# A helical minibinder against glucose transporter subunit IIA

A methionine, with a second one beside it in the same loop, marks the binding site on the PTS glucose transporter subunit IIA from Faecalicoccus. Variants of a 77-residue minibinder were compared against this target. All structures and binding outcomes described here were computed, and none was measured.

Target sequence: MFGFKKNKECVLYSPVNGKTISLEEVPDKVFASKMMGDGIAFELNDVNLYAPCDGELTMVAHTFHAYGFKARNGAEILIHVGLDTVNLNGQGFICVKEKGSKVSVGELIAKVDLDFMKEKGINLITPMVITNSADYKFHCIEPNKVVHAKDDKVIYFE

Starting binder: SMSLSELFRRKLRARLRRQGIDLSDEDLLEYVVRFLDARSRDPELRRVTNPREFLRYAFRFVAREARAERRRRRRRR

Backbone model:
């Protein structure tokens, strides 16, 4: 490896309009302990989920609450929308992309019905983790920052 | 050094392979997400945070789900 890939995909963008939360503060010990990978989390402010990178949508959960991406630098990304959201059996989610689709930063992936989620008492904290994080050196921005999809970078690769 | 997540995935894949189950990275991730989701419905599993116990439960769940999917594909004829 001659390092040619280091300049291709240097960042991940926010997949949501919301506020950053540090991963260790996620109230799910599996995510907080980095069992699924290292990364960042968000509290959702908006009904939309967007692609965090150019690449491929590699996984769509059958109940539309979780999404996998492969970025151009090879990073494998999991976004899990809310906590305990599988219990909704797909209600409150509309996925507008198919597994295997090519995606670009800021492209709409799914809509989340926040009013429905709030009515049901759903925790909307949304981890975004790099599942193969050991292959990369990177840092995440500070928690408690308001971020906008497409505009704000949240993970910087070395 | 190997992260906790990489060690978990590697050990899970190795156990599955010993049972004749060889999954793509994408399929493995999807089954692991299903396991996380099943945990949310089971108070006993939700309390499991020890990595070795977590791996044991994840393996049992993923193996069951992968075998069920294999049976569904065979019945499509």
């Amino acid at each position: 490896m001659f390092g040619f890939k280091k300049n291709k995909e240097c960042v991940l963008y926010s997949p949501v309009n919301g506020k950053t939360i540090s991963l260790e503060e996620v109230p799910d010990k599996v995510f907080a302990s980095k069992m699924m990978g290292d990364g960042i989390a968000f509290e959702l402010n908006d009904v939309n989920l967007y692609a965090p990178c150019d690449g491929e949508l590699t996984m769509v959960a059958h109940t539309f609450h979780a999404y996998g991406f492969k970025a151009r630098n090879g990073a494998e990304i999991l976004i899990h929308v809310g906590l305990d959201t599988v219990n909704l059996n797909g209600q409150g989610f509309i996925c507008v992309k198919e597994k295997g689709s090519k995606v670009s930063v800021g492209e709409l992936i799914a809509k989340v019905d926040l009013d429905f989620m709030k009515e049901k008492g759903i925790n909307l904290i949304t981890p975004m983790v790099i599942t193969n994080s050991a292959d990369y050196k990177f840092h995440c921005i500070e928690p408690n920052k308001v971020v906008h999809a497409k505009d704000d970078k949240v993970i910087y690769f070395e | 050094s190997m992260s906790l997540s990489e060690l978990f995935r590697r050990k899970l894949r190795a156990r599955l392979r010993r049972q004749g189950i060889d999954l793509s990275d994408e399929d493995l991730l999807e089954y692991v997400v299903r396991f996380l989701d099943a945990r949310s419905r089971d108070p006993e599993l939700r309390r499991v945070t020890n990595p070795r116990e977590f791996l044991r439960y994840a393996f049992r769940f993923v193996a069951r789900e992968a075998r069920a999917e294999r049976r569904r594909r065979r019945r499509r004829r």

The binder's second helix lay across target Met36, Met59, Leu78 and Val86, while its first and fourth helices met target Met35. Every change was made in the binder, and each mutant was built on and compared with the running best, initially the starting design.

## The acidic residues around the site

The Ser24Asp + Asp25Ser + Ala66Val + Glu69Asp mutant was expected to bind on a par with the running best. Ser25 replaced a like-charge approach to target Glu76 with a hydrogen bond, to no evident advantage. The other positions made no lasting contact, and the changes were not kept.

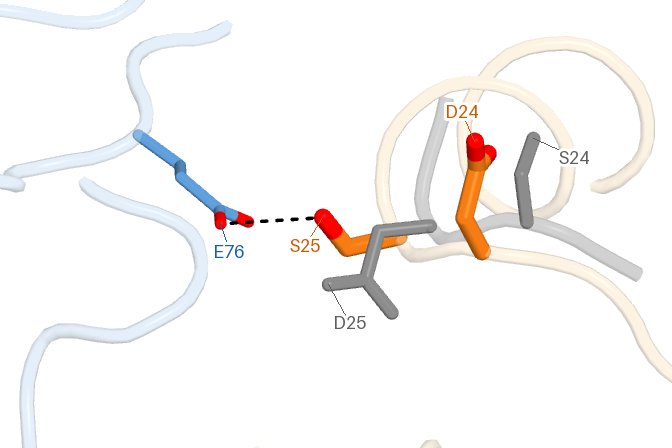
Asp25Ser and Ser24Asp with target Glu76, showing old side chains in gray, new ones in orange and target residues in blue. The close-ups each come from a single predicted structure, whose polar contacts are dashed; a bond that most other predictions lack is treated as absent in the text.

The predicted effect of Leu29Val + Arg39Trp + Ser40Lys + Phe54Leu on affinity was severely detrimental. Lys40 took over Arg39's salt bridge to target Asp28, but Val29 scarcely reached target Met59, and Leu54 lost target Val30. Thinner hydrophobic packing was a plausible cause.

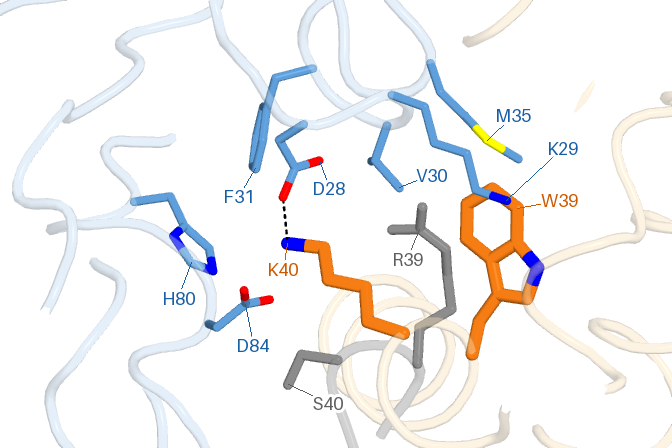
Ser40Lys and Arg39Trp near target Asp28, Lys29, Val30 and Asp84.

With Glu6Asn + Arg9Tyr + Asp37Leu + Arg39Trp, modelled affinity worsened greatly. The salt bridges from Arg9 to target Glu76 and from Arg39 to target Asp28 disappeared, as did Asp37's hydrogen bond to target His65. The binder also shifted, suggesting that these polar pairs had together helped to position it.

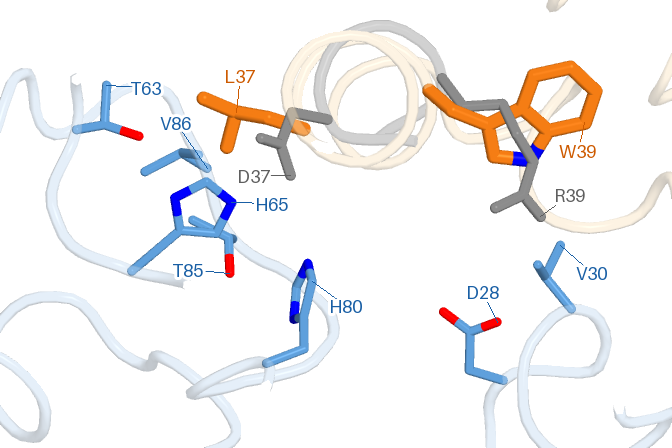
Asp37Leu and Arg39Trp near target Asp28, Val30, His65 and Val86.

Asp25Ser + Arg46Lys left predicted binding essentially unaffected and was not adopted. Lysine preserved the salt bridge to target Asp84, while removing the negative charge near target Glu76 again brought no clear gain.

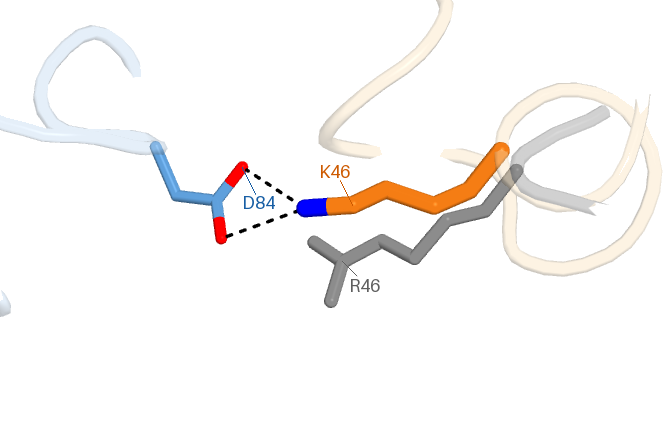
Arg46Lys beside target Asp84.

## The methionine patch

For Leu4Pro + Arg75Leu, the expected binding matched that of the running best, which stayed in place. Leu4 had rested on target Met35, whereas proline only grazed that region, so this contact appeared dispensable. Position 75 engaged the target in neither form.

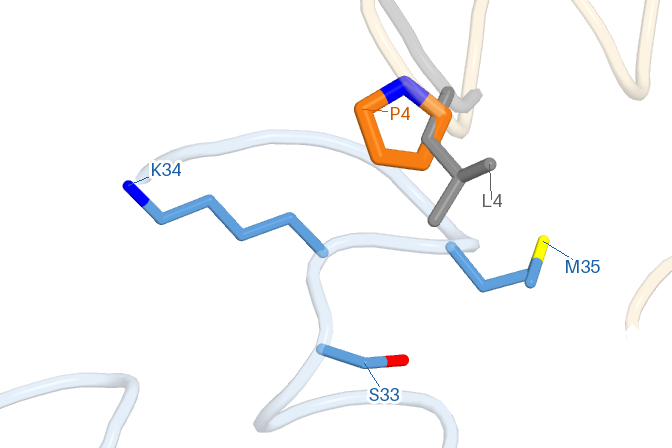
Leu4Pro near target Ser33, Lys34 and Met35.

No appreciable effect on affinity was expected from Phe8Ile + Arg46Thr, and neither change was kept. Isoleucine still lay against target Met35, but threonine gave up the salt bridge to target Asp84. New contacts, including a hydrogen bond from binder Ser5 to the backbone of target Thr131, may have compensated.

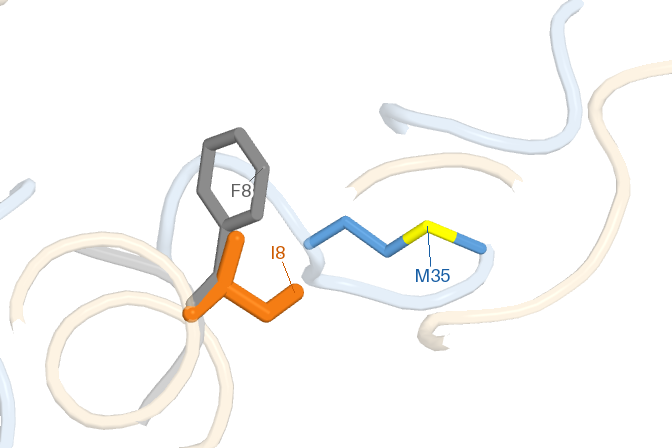
Phe8Ile beside target Met35.

After Leu29Asn + Val32Trp + Leu36Asp + Arg46Asn, computed affinity fell steeply. No reliable bound arrangement emerged, so new contacts could not be assigned. Leu29 had covered target Met59, and Val32 and Leu36 had covered target Met36. Polar groups and a bulky ring probably suited this nonpolar surface poorly.

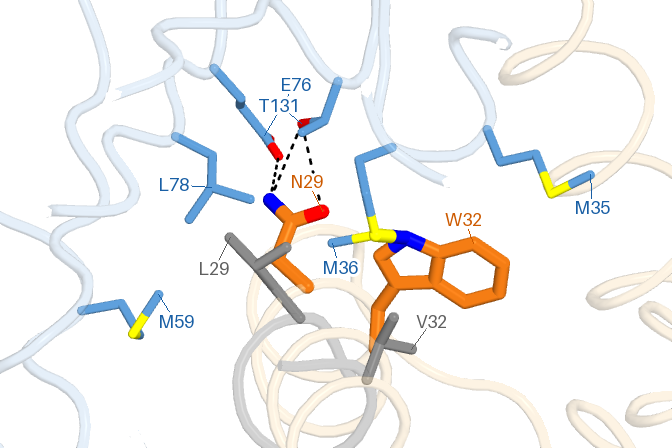
Leu29Asn and Val32Trp with target Met35, Met36, Met59 and Leu78.

Predicted binding was greatly diminished by Arg9Phe + Leu29Phe. Phe29 extended its reach beyond target Met59 to Gly68, Leu78 and Thr131. Phe9 settled on target Met36 but could not reproduce arginine's salt bridge to target Glu76 or its hydrogen bonds to target Thr131. Lost polar pairing, crowding at position 29, or both could have been responsible.

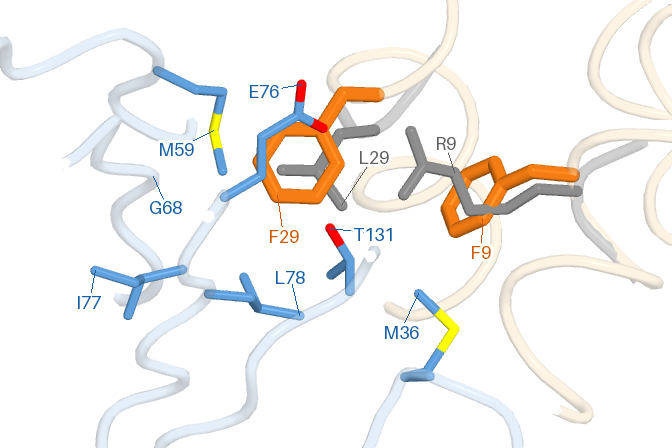
Leu29Phe and Arg9Phe among target Met36, Met59, Glu76, Leu78 and Thr131.

## Around target Val30 and Asn87

The Ser5Thr + Phe8Gln + Arg46Ala + Phe54Tyr mutant was expected to bind more weakly than the running best. Gln8 left target Met35, Ala46 left target Asp84, and Thr5 no longer rested on target Met36. Tyr54 kept target Met35 but lost Val30, so the cost may have been spread over several positions.

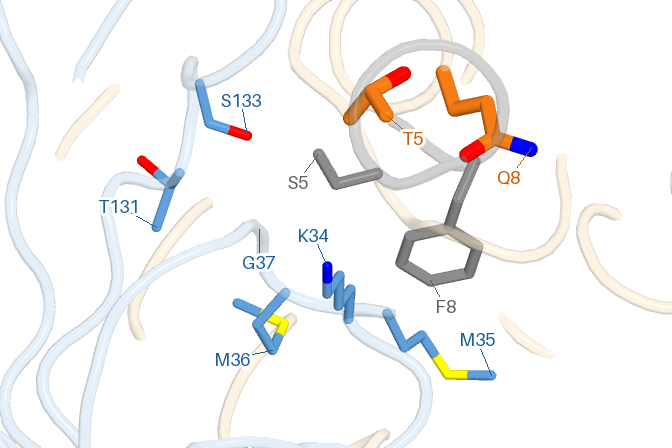
Ser5Thr and Phe8Gln near target Lys34, Met35 and Met36.

The computed effect of Glu26Leu + Arg39Ile + Arg41Val + Phe54Asn was strongly detrimental. Leu26 still touched target Thr58, but Asn54 withdrew from the interface. The aliphatic replacements for the arginines offered packing in place of the salt bridge to target Asp28 and the hydrogen bonds to target Val86, Asn87 and Asn89, probably a poor exchange at such polar edges.

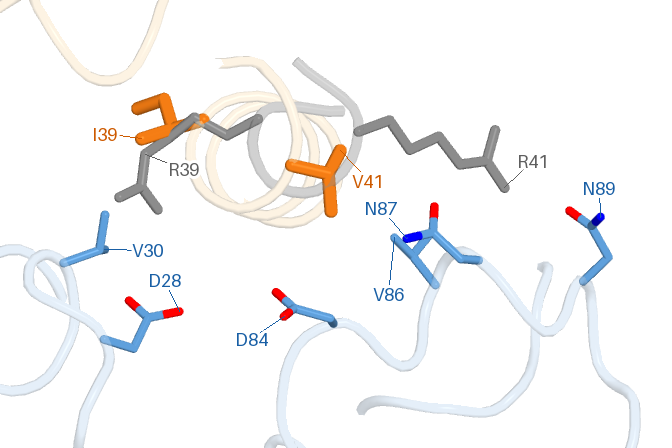
Arg41Val and Arg39Ile with target Asp28, Val30, Asp84, Asn87 and Asn89.

With Arg34Gln + Ser40Asn + Arg41Glu + Phe54Trp, predicted affinity worsened. Gln34 reached target His62, Asn40 hydrogen-bonded to target Asp84, and Trp54 retained phenylalanine's partners. These contacts may have been outweighed by the loss of Arg41's hydrogen bonds and of binder Leu36's packing against target Met36.

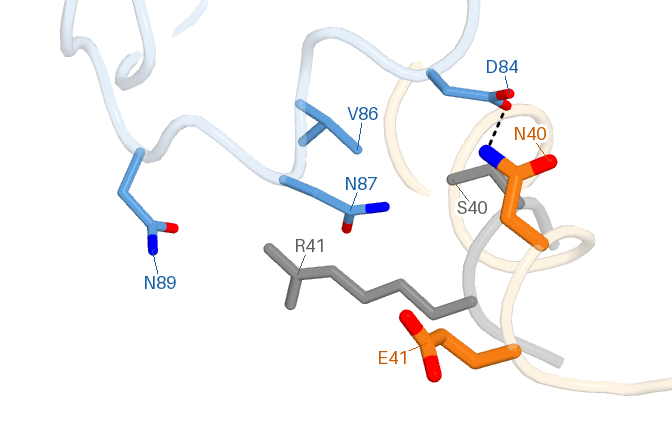
Ser40Asn and Arg41Glu near target Asp84, Val86, Asn87 and Asn89.

Leu29Val + Phe54Leu sharply diminished modelled binding. Val29 fell short of target Met59 and Leu54 of target Val30, while binder Leu4 and Pro51 slipped off target Met35. This pair, seen earlier with changes at positions 39 and 40, thus sufficed for a large loss. Both replacements were hydrophobic, which pointed to reach and shape as the problem.

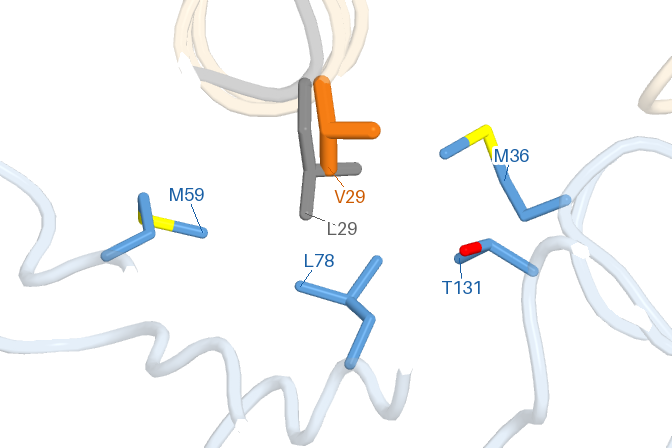
Leu29Val with target Met36, Met59, Leu78 and Thr131.

For Ser1Tyr + Ser5Trp + Thr49Trp + Phe54Asp, binding was expected to be weaker than the running best's. Asp54 abandoned target Val30 and Met35, and binder Arg39 lost its bridge to target Asp28. Trp49 moved onto the vacated hydrophobic pair and Trp5 lay on target Met36 and Thr131, perhaps softening the loss. Tyr1 remained peripheral.

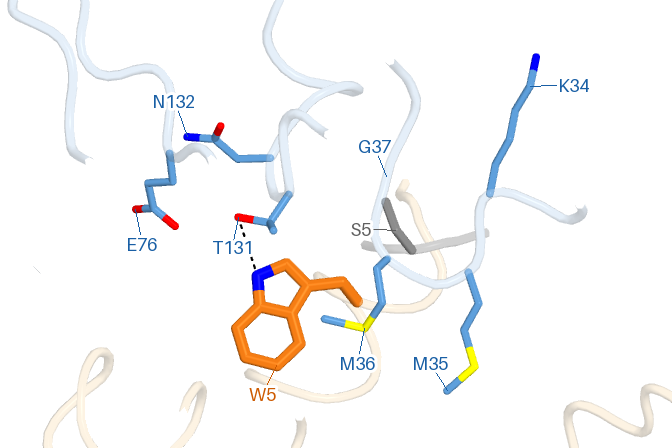
Ser5Trp near target Met35, Met36 and Thr131.

## The binder's amino terminus and the Asp84 edge of the target

The predicted effect of Ser3Arg + Leu4Ile + Asp27Phe + Ser40Ala was beneficial, and this mutant became the running best. Ala40 only brushed target Asp84, where serine had packed, and the other new side chains made no sustained contact. Binder Ser5 gained a hydrogen bond to the backbone of target Ser33, and binder Glu6 met target Lys34. A resettled first helix may have helped, but no single change could be credited.

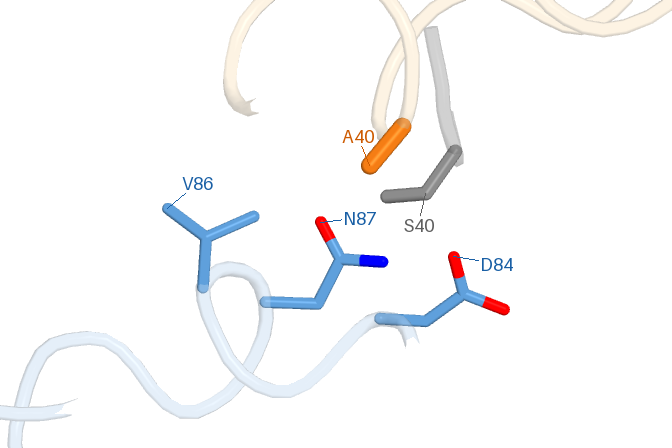
Ser40Ala near target Asp84, Val86 and Asn87.

After Arg10Thr + Arg18Gly + Arg41Gln + Arg74Gly, computed affinity dropped far below that of the new running best. Position 41 traded target Val86 for a hydrogen bond to target Asn87, and Thr10 lost a glancing approach to target Ala134 and Asp135. The recent contacts with target Ser33 and Lys34 also vanished. Neither glycine touched the target, although Gly18 could have loosened the first helix.

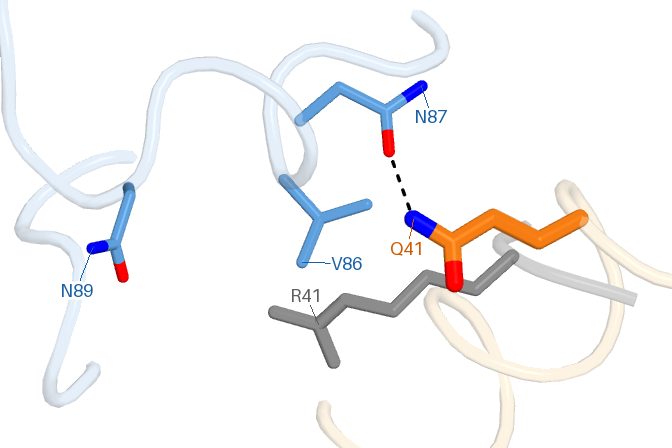
Arg41Gln near target Val86, Asn87 and Asn89.

Ile4Pro + Arg74Gly enhanced predicted binding, and both changes were carried forward. Neither position held the target before or after, and binder Arg41 lost its packing against target Val86, so the contacts did not explain the gain. The result did suggest that Arg74Gly alone had not caused the preceding loss.

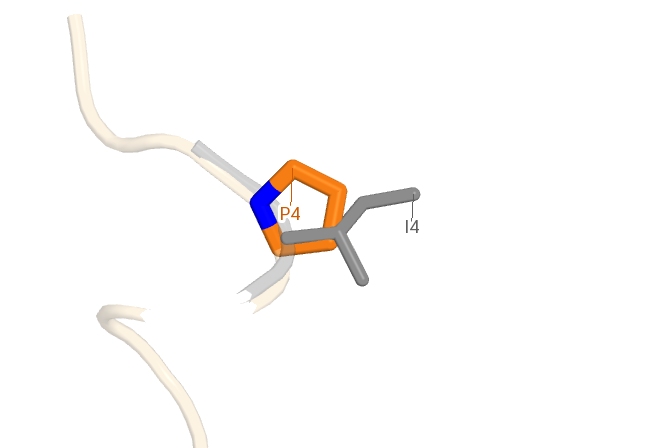
Ile4Pro, with no target residue near enough to be drawn.

The Arg3Ser + Arg46Lys mutant was expected to bind less well than the running best. Arg46 had by now bridged both Asp28 and Asp84 of the target, whereas lysine reached only Asp84. Ser3 skimmed target Ala134, and binder Ser5 lost target Ser33. Arginine's broader charged group might explain why lysine, tolerated earlier, now fell short, but the change at position 3 could equally have contributed.

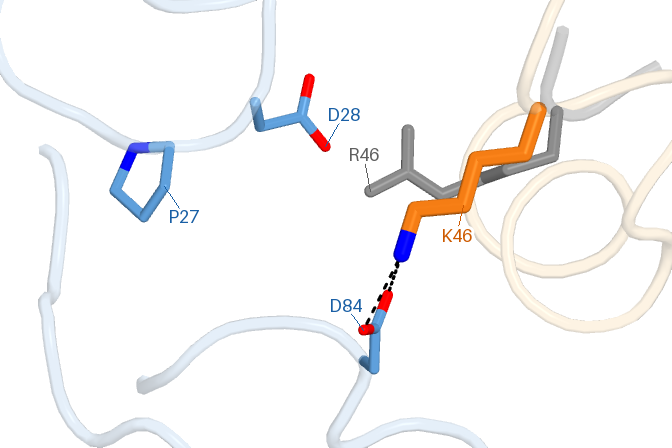
Arg46Lys with target Pro27, Asp28 and Asp84.

## The interface as a whole

The best design overall carried Ser3Arg + Leu4Pro + Asp27Phe + Ser40Ala + Arg74Gly. It was predicted to bind far better than the start, with a confidently modelled interface.

Final binder: SMRPSELFRRKLRARLRRQGIDLSDEFLLEYVVRFLDARARDPELRRVTNPREFLRYAFRFVAREARAERRRRGRRR

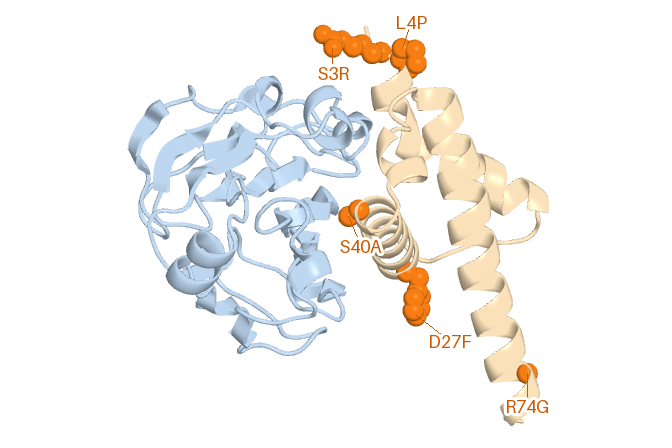
The final complex, with the target in pale blue, the binder in pale orange and side chains that differ from the start as orange spheres.

The predictions favored a closely fitted hydrophobic center: binder Leu29 and Val33 on target Met59 and Leu78, binder Val32 and Leu36 on target Met36, and binder Phe54 on target Val30 and Met35. Every mutant that altered position 29 or 54 fared worse, although neither was changed alone. Binder positions 4 and 25 were more forgiving, and position 8 accepted isoleucine.

Around that center, they favored binder arginines facing the target's acidic and polar groups: Arg9 at Glu76, Arg39 at Asp28, Arg41 at Asn89 and the Val86 backbone, and, in the final design, Arg10 at Asp135 and Arg46 between Asp28 and Asp84. Binder Asp37 and Ser5 supplied hydrogen bonds to target His65 and Ser33, respectively, and a small alanine sufficed at position 40. The predictions argued against shrinking the central side chains or making them polar, and against trading the surrounding salt bridges for hydrophobic bulk.